Designing a minibinder against the chaperone TorD

The target is TorD, a bacterial molecular chaperone.

Target sequence: MTSAESKNSMADVYRFLAQSMRYPTTDWFTEEYWSALLSLLAELHFHAEREELLTSRQESSDFIEDIQVEHTRLFINAVPHVIAPPYASVHYRGDGTFYGRIAESTKKFYREKGFSLVREDDLPDHIVYELEFLALLAHEEDEKGEKEFLEKFFTPWFSIFMDKVIEEAHHPYYRVVMKLIVFFTREGL

Starting design, a 66-residue minibinder: MKLLLKKFRIIKRLIKEFGGNKEAVEEYFEYLLRKARRNPPKYRFVKSLYKLFRKFYDFFLSILSR

Predicted structure:
């Protein structure tokens, strides 16, 4: 069987969202990416969000650097604590329950579906990996797996993470990314 | 991404044509699927539109009331 069949639109969306959560660099945060982001916001009628991003970029001397600073501030710097840790396990503590072992359960689910981490020492429950896994499930048309992962592994912790990002963000980009993720992961229930 | 946006535009036009009547749109999708039964690429495309319509119905309804 060749890959001549239609691409799965939801798989493309999950990959786009995963990319949007990576540290922004000039190699992927391109005019093509930006145009796609603005087109998506327009199509979803997120007009206020689209205008806020346009204004922010127009008023910035180095827009990508602004987002890099914000990414590091929100997700990386631990002084005294990371503001919004982008990992499921941060929101659960070990007590022997499913949620207390979320990282191990996530890695097991990945293995069962043939999903491999880029690095062996990466945390499997990082939001980028979870969105990439959703992309794999959507590409394989594994609707049962996609629903199970969203309900048990992703949405419970993402809701807490999203609230923190929206509360603490100094730049509109990550607030907009949060709204896009929630739209595609919680709408249509 | 371009494909998703195209499908959203098609679905929006369909819903507008039927005045936001969910059942009428569903009947039309069923008609299109029957008509495309002997054309697998067209059948798959129509089925993918129908799945997106059902998944994001609340969104599509909300933008029609504006």
């Amino acid at each position: 069987m060749t890959s001549a069949e239609s691409k799965n639109s939801m798989a493309d969306v999950y990959r786009f969202l995963a990319q949007s959560m990576r540290y922004p660099t000039t190699d992927w945060f391109t005019e093509e990416y930006w145009s796609a982001l603005l087109s998506l916001l327009a199509e979803l009628h997120f007009h206020a969000e689209r205008e806020e991003l346009l204004t922010s970029r127009q008023e910035s001397s180095d827009f990508i650097e602004d987002i890099q600073v914000e990414h590091t501030r929100l997700f990386i710097n631990a002084v005294p604590h990371v503001i919004a840790p982008p990992y499921a396990s941060v929101h659960y503590r070990g007590d022997g329950t499913f949620y207390g072992r979320i990282a191990e359960s996530t890695k097991k689910f990945y293995r069962e579906k043939g999903f491999s981490l880029v690095r062996e020492d990466d945390l499997p429950d990082h939001i980028v990996y979870e969105l990439e896994f959703l992309a794999l499930l959507a590409h394989e048309e594994d609707e049962k797996g996609e629903k199970e992962f969203l309900e048990k592994f992703f949405t419970p912790w993402f809701s807490i993470f999203m609230d923190k990002v929206i509360e603490e963000a100094h730049h509109p980009y990550y607030r907009v990314v949060m709204k896009l993720i929630v739209f595609f992961t919680r709408e249509g229930l | 991404m371009k494909l998703l946006l195209k499908k959203f535009r098609i679905i929006k036009r369909l819903i507008k044509e039927f005045g936001g009547n969910k059942e009428a749109v569903e009947e039309y999708f069923e008609y299109l699927l029957r008509k495309a039964r002997r054309n697998p690429p067209k059948y798959r495309f129509v089925k993918s539109l129908y799945k997106l319509f059902r998944k994001f119905y609340d969104f599509f309804l909300s933008i029609l009331s504006r």

The site on TorD is mostly helical, with nonpolar residues (M10, V13, F16, L40, L44, F183, F184), glutamates (E43, E141, E143, E146) and neighbouring loops. The binder meets it mainly through its first and third helices. Every structure and binding outcome here comes from computation, not experiment. Each design is compared with the reference, the best design so far.

What happens on mutating L to A at position 5, in the binder's first helix? The design comes out behind in the prediction. Leucine rests against the target's S39, L40 and E43, whereas alanine reaches only S39. The binder shifts and makes new contacts elsewhere, which apparently do not replace the lost packing.

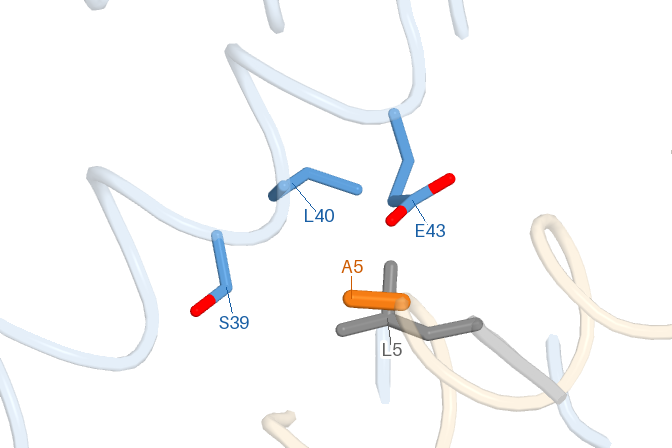
L to A at position 5 near the target's S39, L40 and E43, with the old side chain gray, the new one orange and target residues blue. Here and below, any dashes link polar atoms that lie close in one sampled model; the discussion ignores those that don't recur across predictions.

How does the third helix take F to L at position 59 together with I to L at position 63? The pair is predicted to diminish binding sharply. Position 59 keeps the target's F183 but loses L44, while position 63 still touches H45. Losing the ring is the likelier cause, though neither mutation is tested alone.

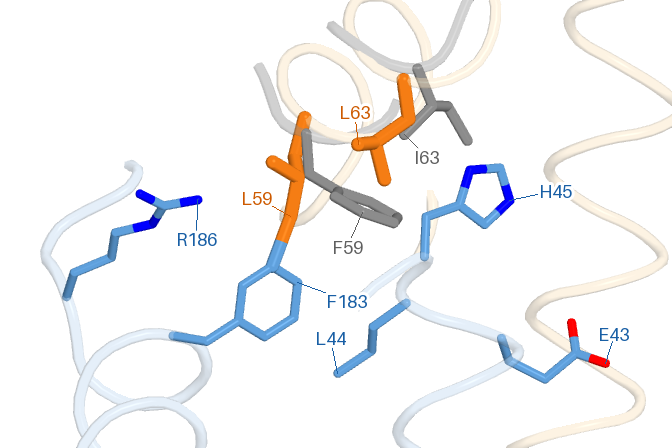
F to L at position 59 and I to L at position 63, near the target's L44, H45 and F183.

What about K to A at position 51, in the same helix? It is predicted to be harmful. Lysine forms a salt bridge with the target's E143, and alanine makes no lasting contact, suggesting that this charge pairing is useful.

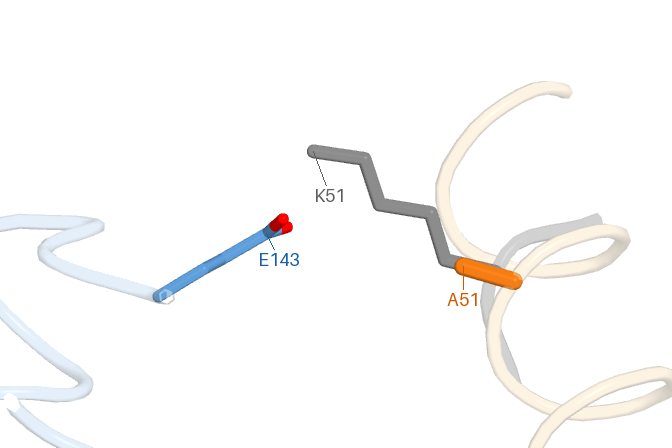
K to A at position 51, with the target's E143.

And K to S at position 55, one turn along? This is predicted to destabilize the complex greatly. Lysine's long carbon chain lies against the target's M10. Serine only grazes L189 and the binder moves, so reach probably matters here.

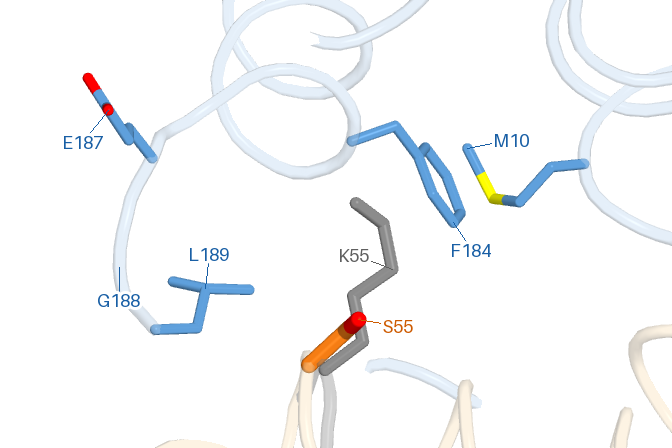
K to S at position 55, near the target's M10, F184 and L189.

What comes of F to Y at position 59? The design comes out ahead in the prediction and becomes the reference. The ring still contacts the target's L44 and F183, and the residue gains a hydrogen bond to the L44 backbone, plausibly through its new hydroxyl. Elsewhere, the binder's L52 meets the target's S9, and its K55 and F56 meet L189.

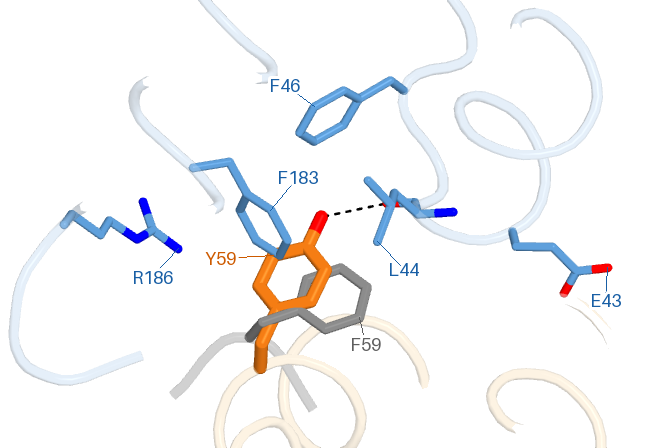
F to Y at position 59, near the target's L44, F46 and F183.

With Y59 in place, what does F to T at position 8 do? It is predicted to be strongly deleterious. This first-helix phenylalanine nestles among the target's L40, E43, L44 and F184, while threonine merely brushes E43. The binder's Y59 also loses its packing against L44. A small polar residue seems unable to cover this largely nonpolar patch.

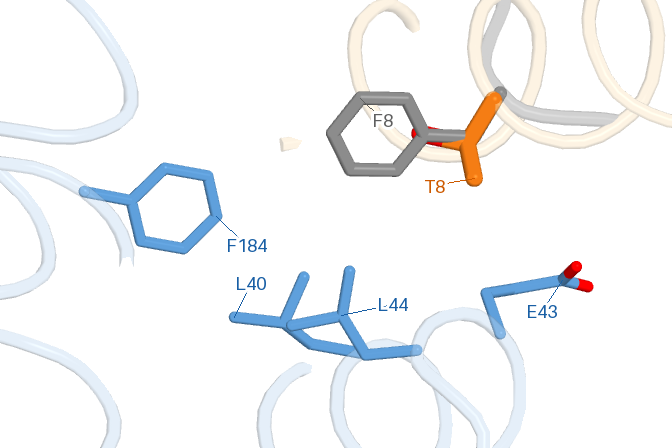
F to T at position 8, with the target's L40, E43, L44 and F184.

How does K to F at position 12, a turn further on, fare? It falls far behind in the prediction. Lysine makes a salt bridge with the target's E43 and hydrogen bonds to the E43 backbone and to H45. Phenylalanine leans on H45 but has no charge or donor, which probably explains the loss.

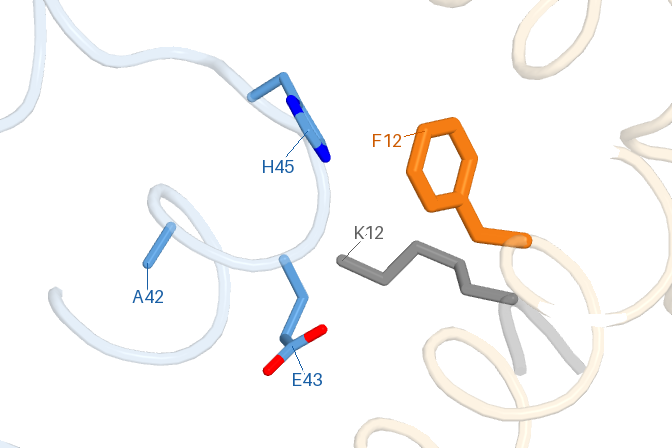
K to F at position 12, near the target's E43 and H45.

What follows from M to W at position 1 plus K to Y at position 51? Together they are predicted to be very harmful. At the binder's tip, tryptophan keeps methionine's contacts with the target's F16 and L40 and adds packing and a hydrogen bond at A36. Tyrosine, however, gives up the salt bridge that K51 makes with E141 in this reference. That echoes the alanine result, but the two mutations' effects cannot be separated.

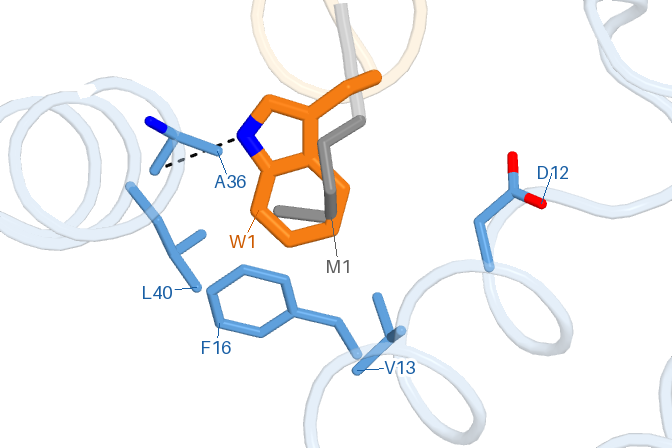
M to W at position 1, near the target's F16, A36 and L40.

What is the effect of D to E at position 58, in the third helix? It is predicted to be neutral, and the reference stays. Aspartate only skims the target's L189 and glutamate holds no contact, so little seems to be at stake.

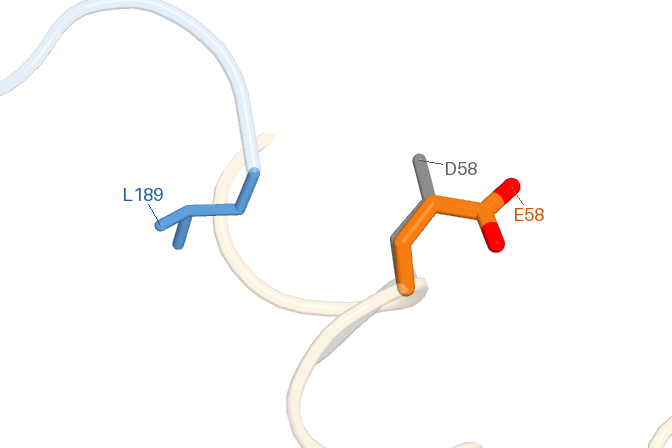
D to E at position 58, with the target's L189.

How about Y to W at position 59? Binding is predicted to diminish greatly. Tryptophan contacts the target's L44, F183 and now F46, but the hydrogen bond to the L44 backbone disappears, and the binder's K55 and F56 leave L189. Phenylalanine also lacks that bond, so the larger ring may be a poor fit as well.

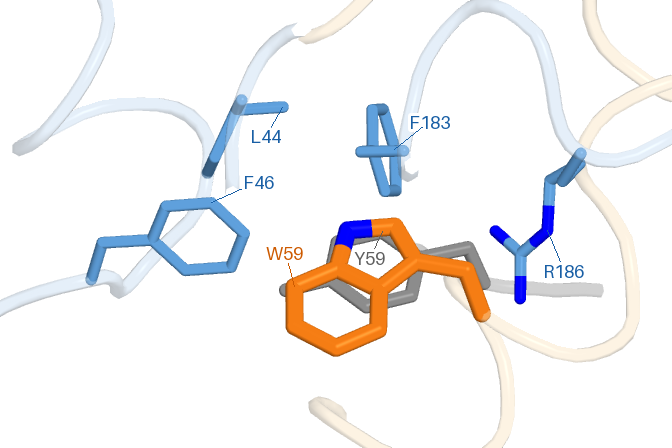
Y to W at position 59, near the target's L44, F46 and F183.

Where does K to R at position 12 lead? It is predicted to destabilize the complex severely. Arginine keeps the salt bridge with the target's E43 and the hydrogen bond to H45, losing only the bond to the E43 backbone. Lysine's exact geometry may matter, though the contacts hardly explain so large a drop.

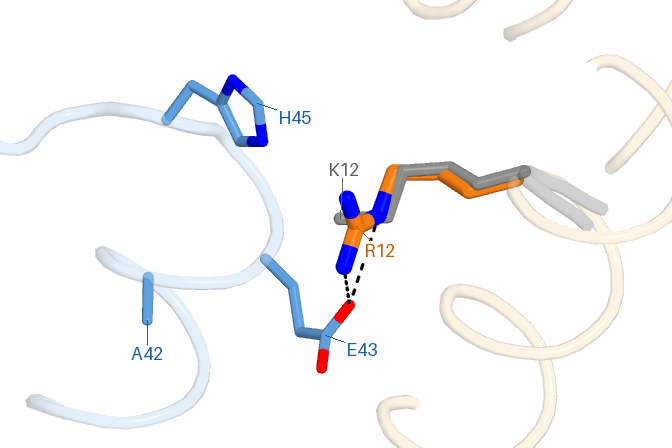
K to R at position 12, near the target's E43 and H45.

What do S to D at position 48 and K to R at position 55 do together? They are predicted to boost binding, and this design becomes the reference. Where serine hardly touches the target, aspartate sits against N8 and S9 and hydrogen bonds to S9, including its backbone. Arginine keeps lysine's contacts with the target's M10 and L189, and adds packing on G188, a salt bridge with E146 and hydrogen bonds to the backbones of F184 and E187. The binder's K47 also pairs with the target's E141. Both mutations plausibly contribute, but neither is isolated.

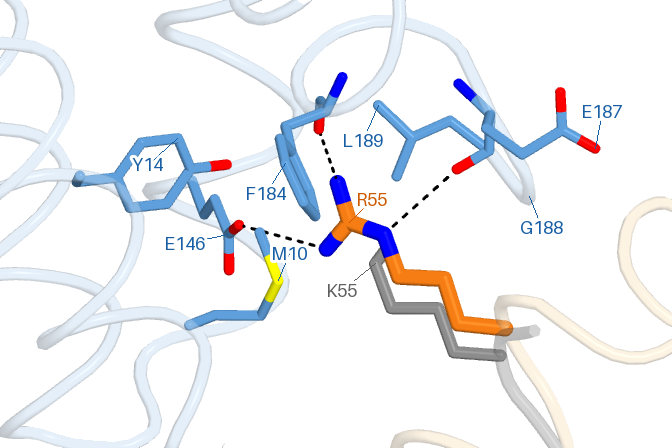
K to R at position 55, near the target's M10, E146, F184, E187 and L189.

What of K to R at position 51 with I to V at position 63? The combination is predicted to be deleterious. Arginine keeps the bridge to the target's E141 and adds E143 and N8, while valine still touches H45. Meanwhile the binder's F8 loses the target's L40 and F184, and its R55 loses the bond to E187. These losses may outweigh the gains, though which mutation causes them is unclear.

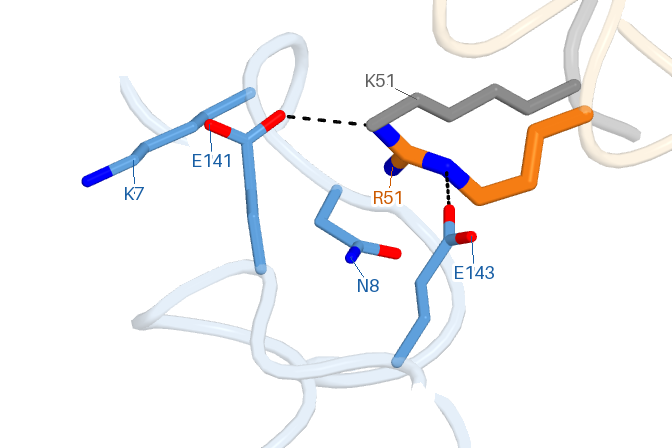
K to R at position 51, with the target's K7, N8, E141 and E143.

What happens with G to K at position 19, in a binder loop? It is predicted to be harmless but no help, leaving the reference unchanged. Neither residue keeps any contact with the target.

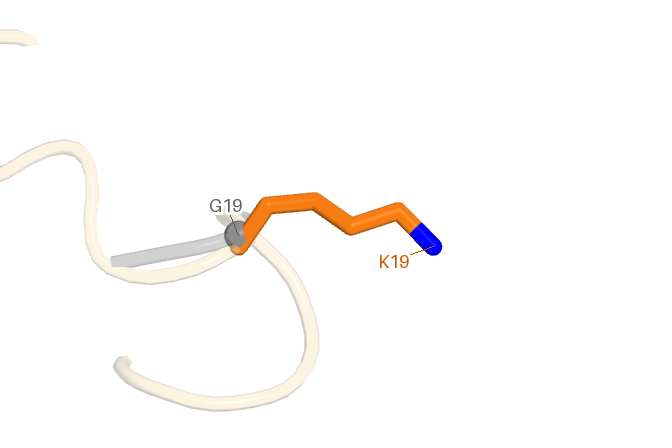
G to K at position 19, with no target residue close enough to draw.

How does the first helix take L to N at position 4 and K to M at position 12? The design comes out far behind in the prediction. Asparagine loses leucine's contact with the target's V13. Uncharged methionine only grazes E43, giving up lysine's salt bridge and hydrogen bonds, and the binder shifts. This fits the other replacements of K12, although position 4 may share the cost.

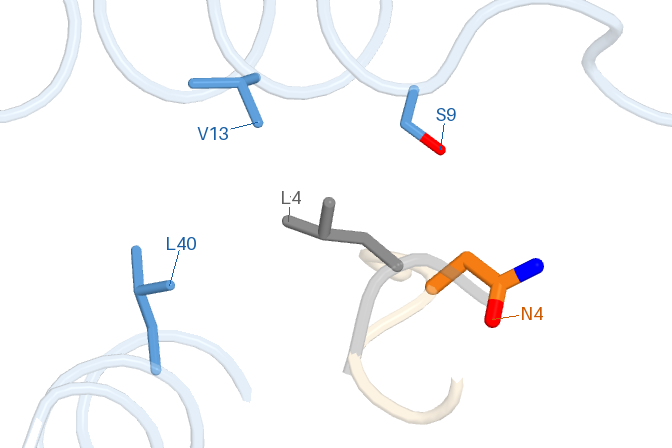
L to N at position 4, with the target's S9, V13 and L40.

The best design overall carries S to D at position 48, K to R at position 55 and F to Y at position 59. It comes out far ahead of the start in the prediction, with a confidently modelled interface.

Final design: MKLLLKKFRIIKRLIKEFGGNKEAVEEYFEYLLRKARRNPPKYRFVKDLYKLFRRFYDYFLSILSR

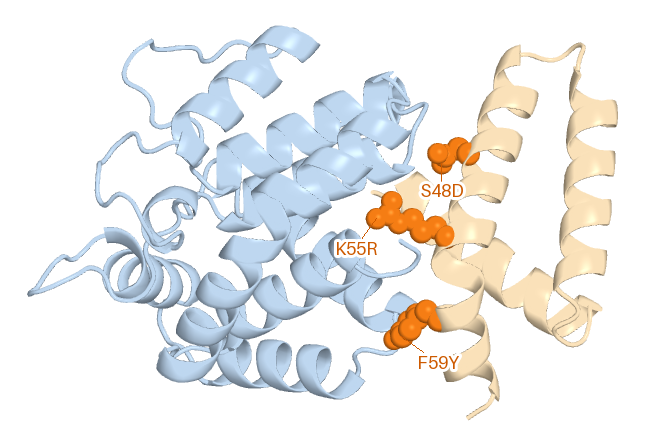
The whole final complex, with the target pale blue, the binder pale orange and side chains that differ from the start as orange spheres.

So what does TorD want from a binder? In and around the first helix, the predictions favor nonpolar coverage: leucine at position 5 and phenylalanine at position 8 against the target's L40 and its neighbours, with the binder's M1 and L4 alongside. Position 12 favors lysine specifically, facing the target's E43 and H45.

In the third helix, they favor tyrosine at position 59 for the target's L44 and F183, lysine at position 51 near E141 and E143, and aspartate at position 48 together with arginine at position 55, reaching S9, E146 and the backbone around F184 and E187. The binder's F56 adds packing on the target's M10, F183 and F184.

The predictions argue against small side chains at positions 5, 8, 51 and 55, tryptophan at position 59, and even a like-charged substitute at position 12. Extra contacts at a mutated residue do not guarantee a predicted gain, and the mutations tried at positions 19 and 58 make little difference.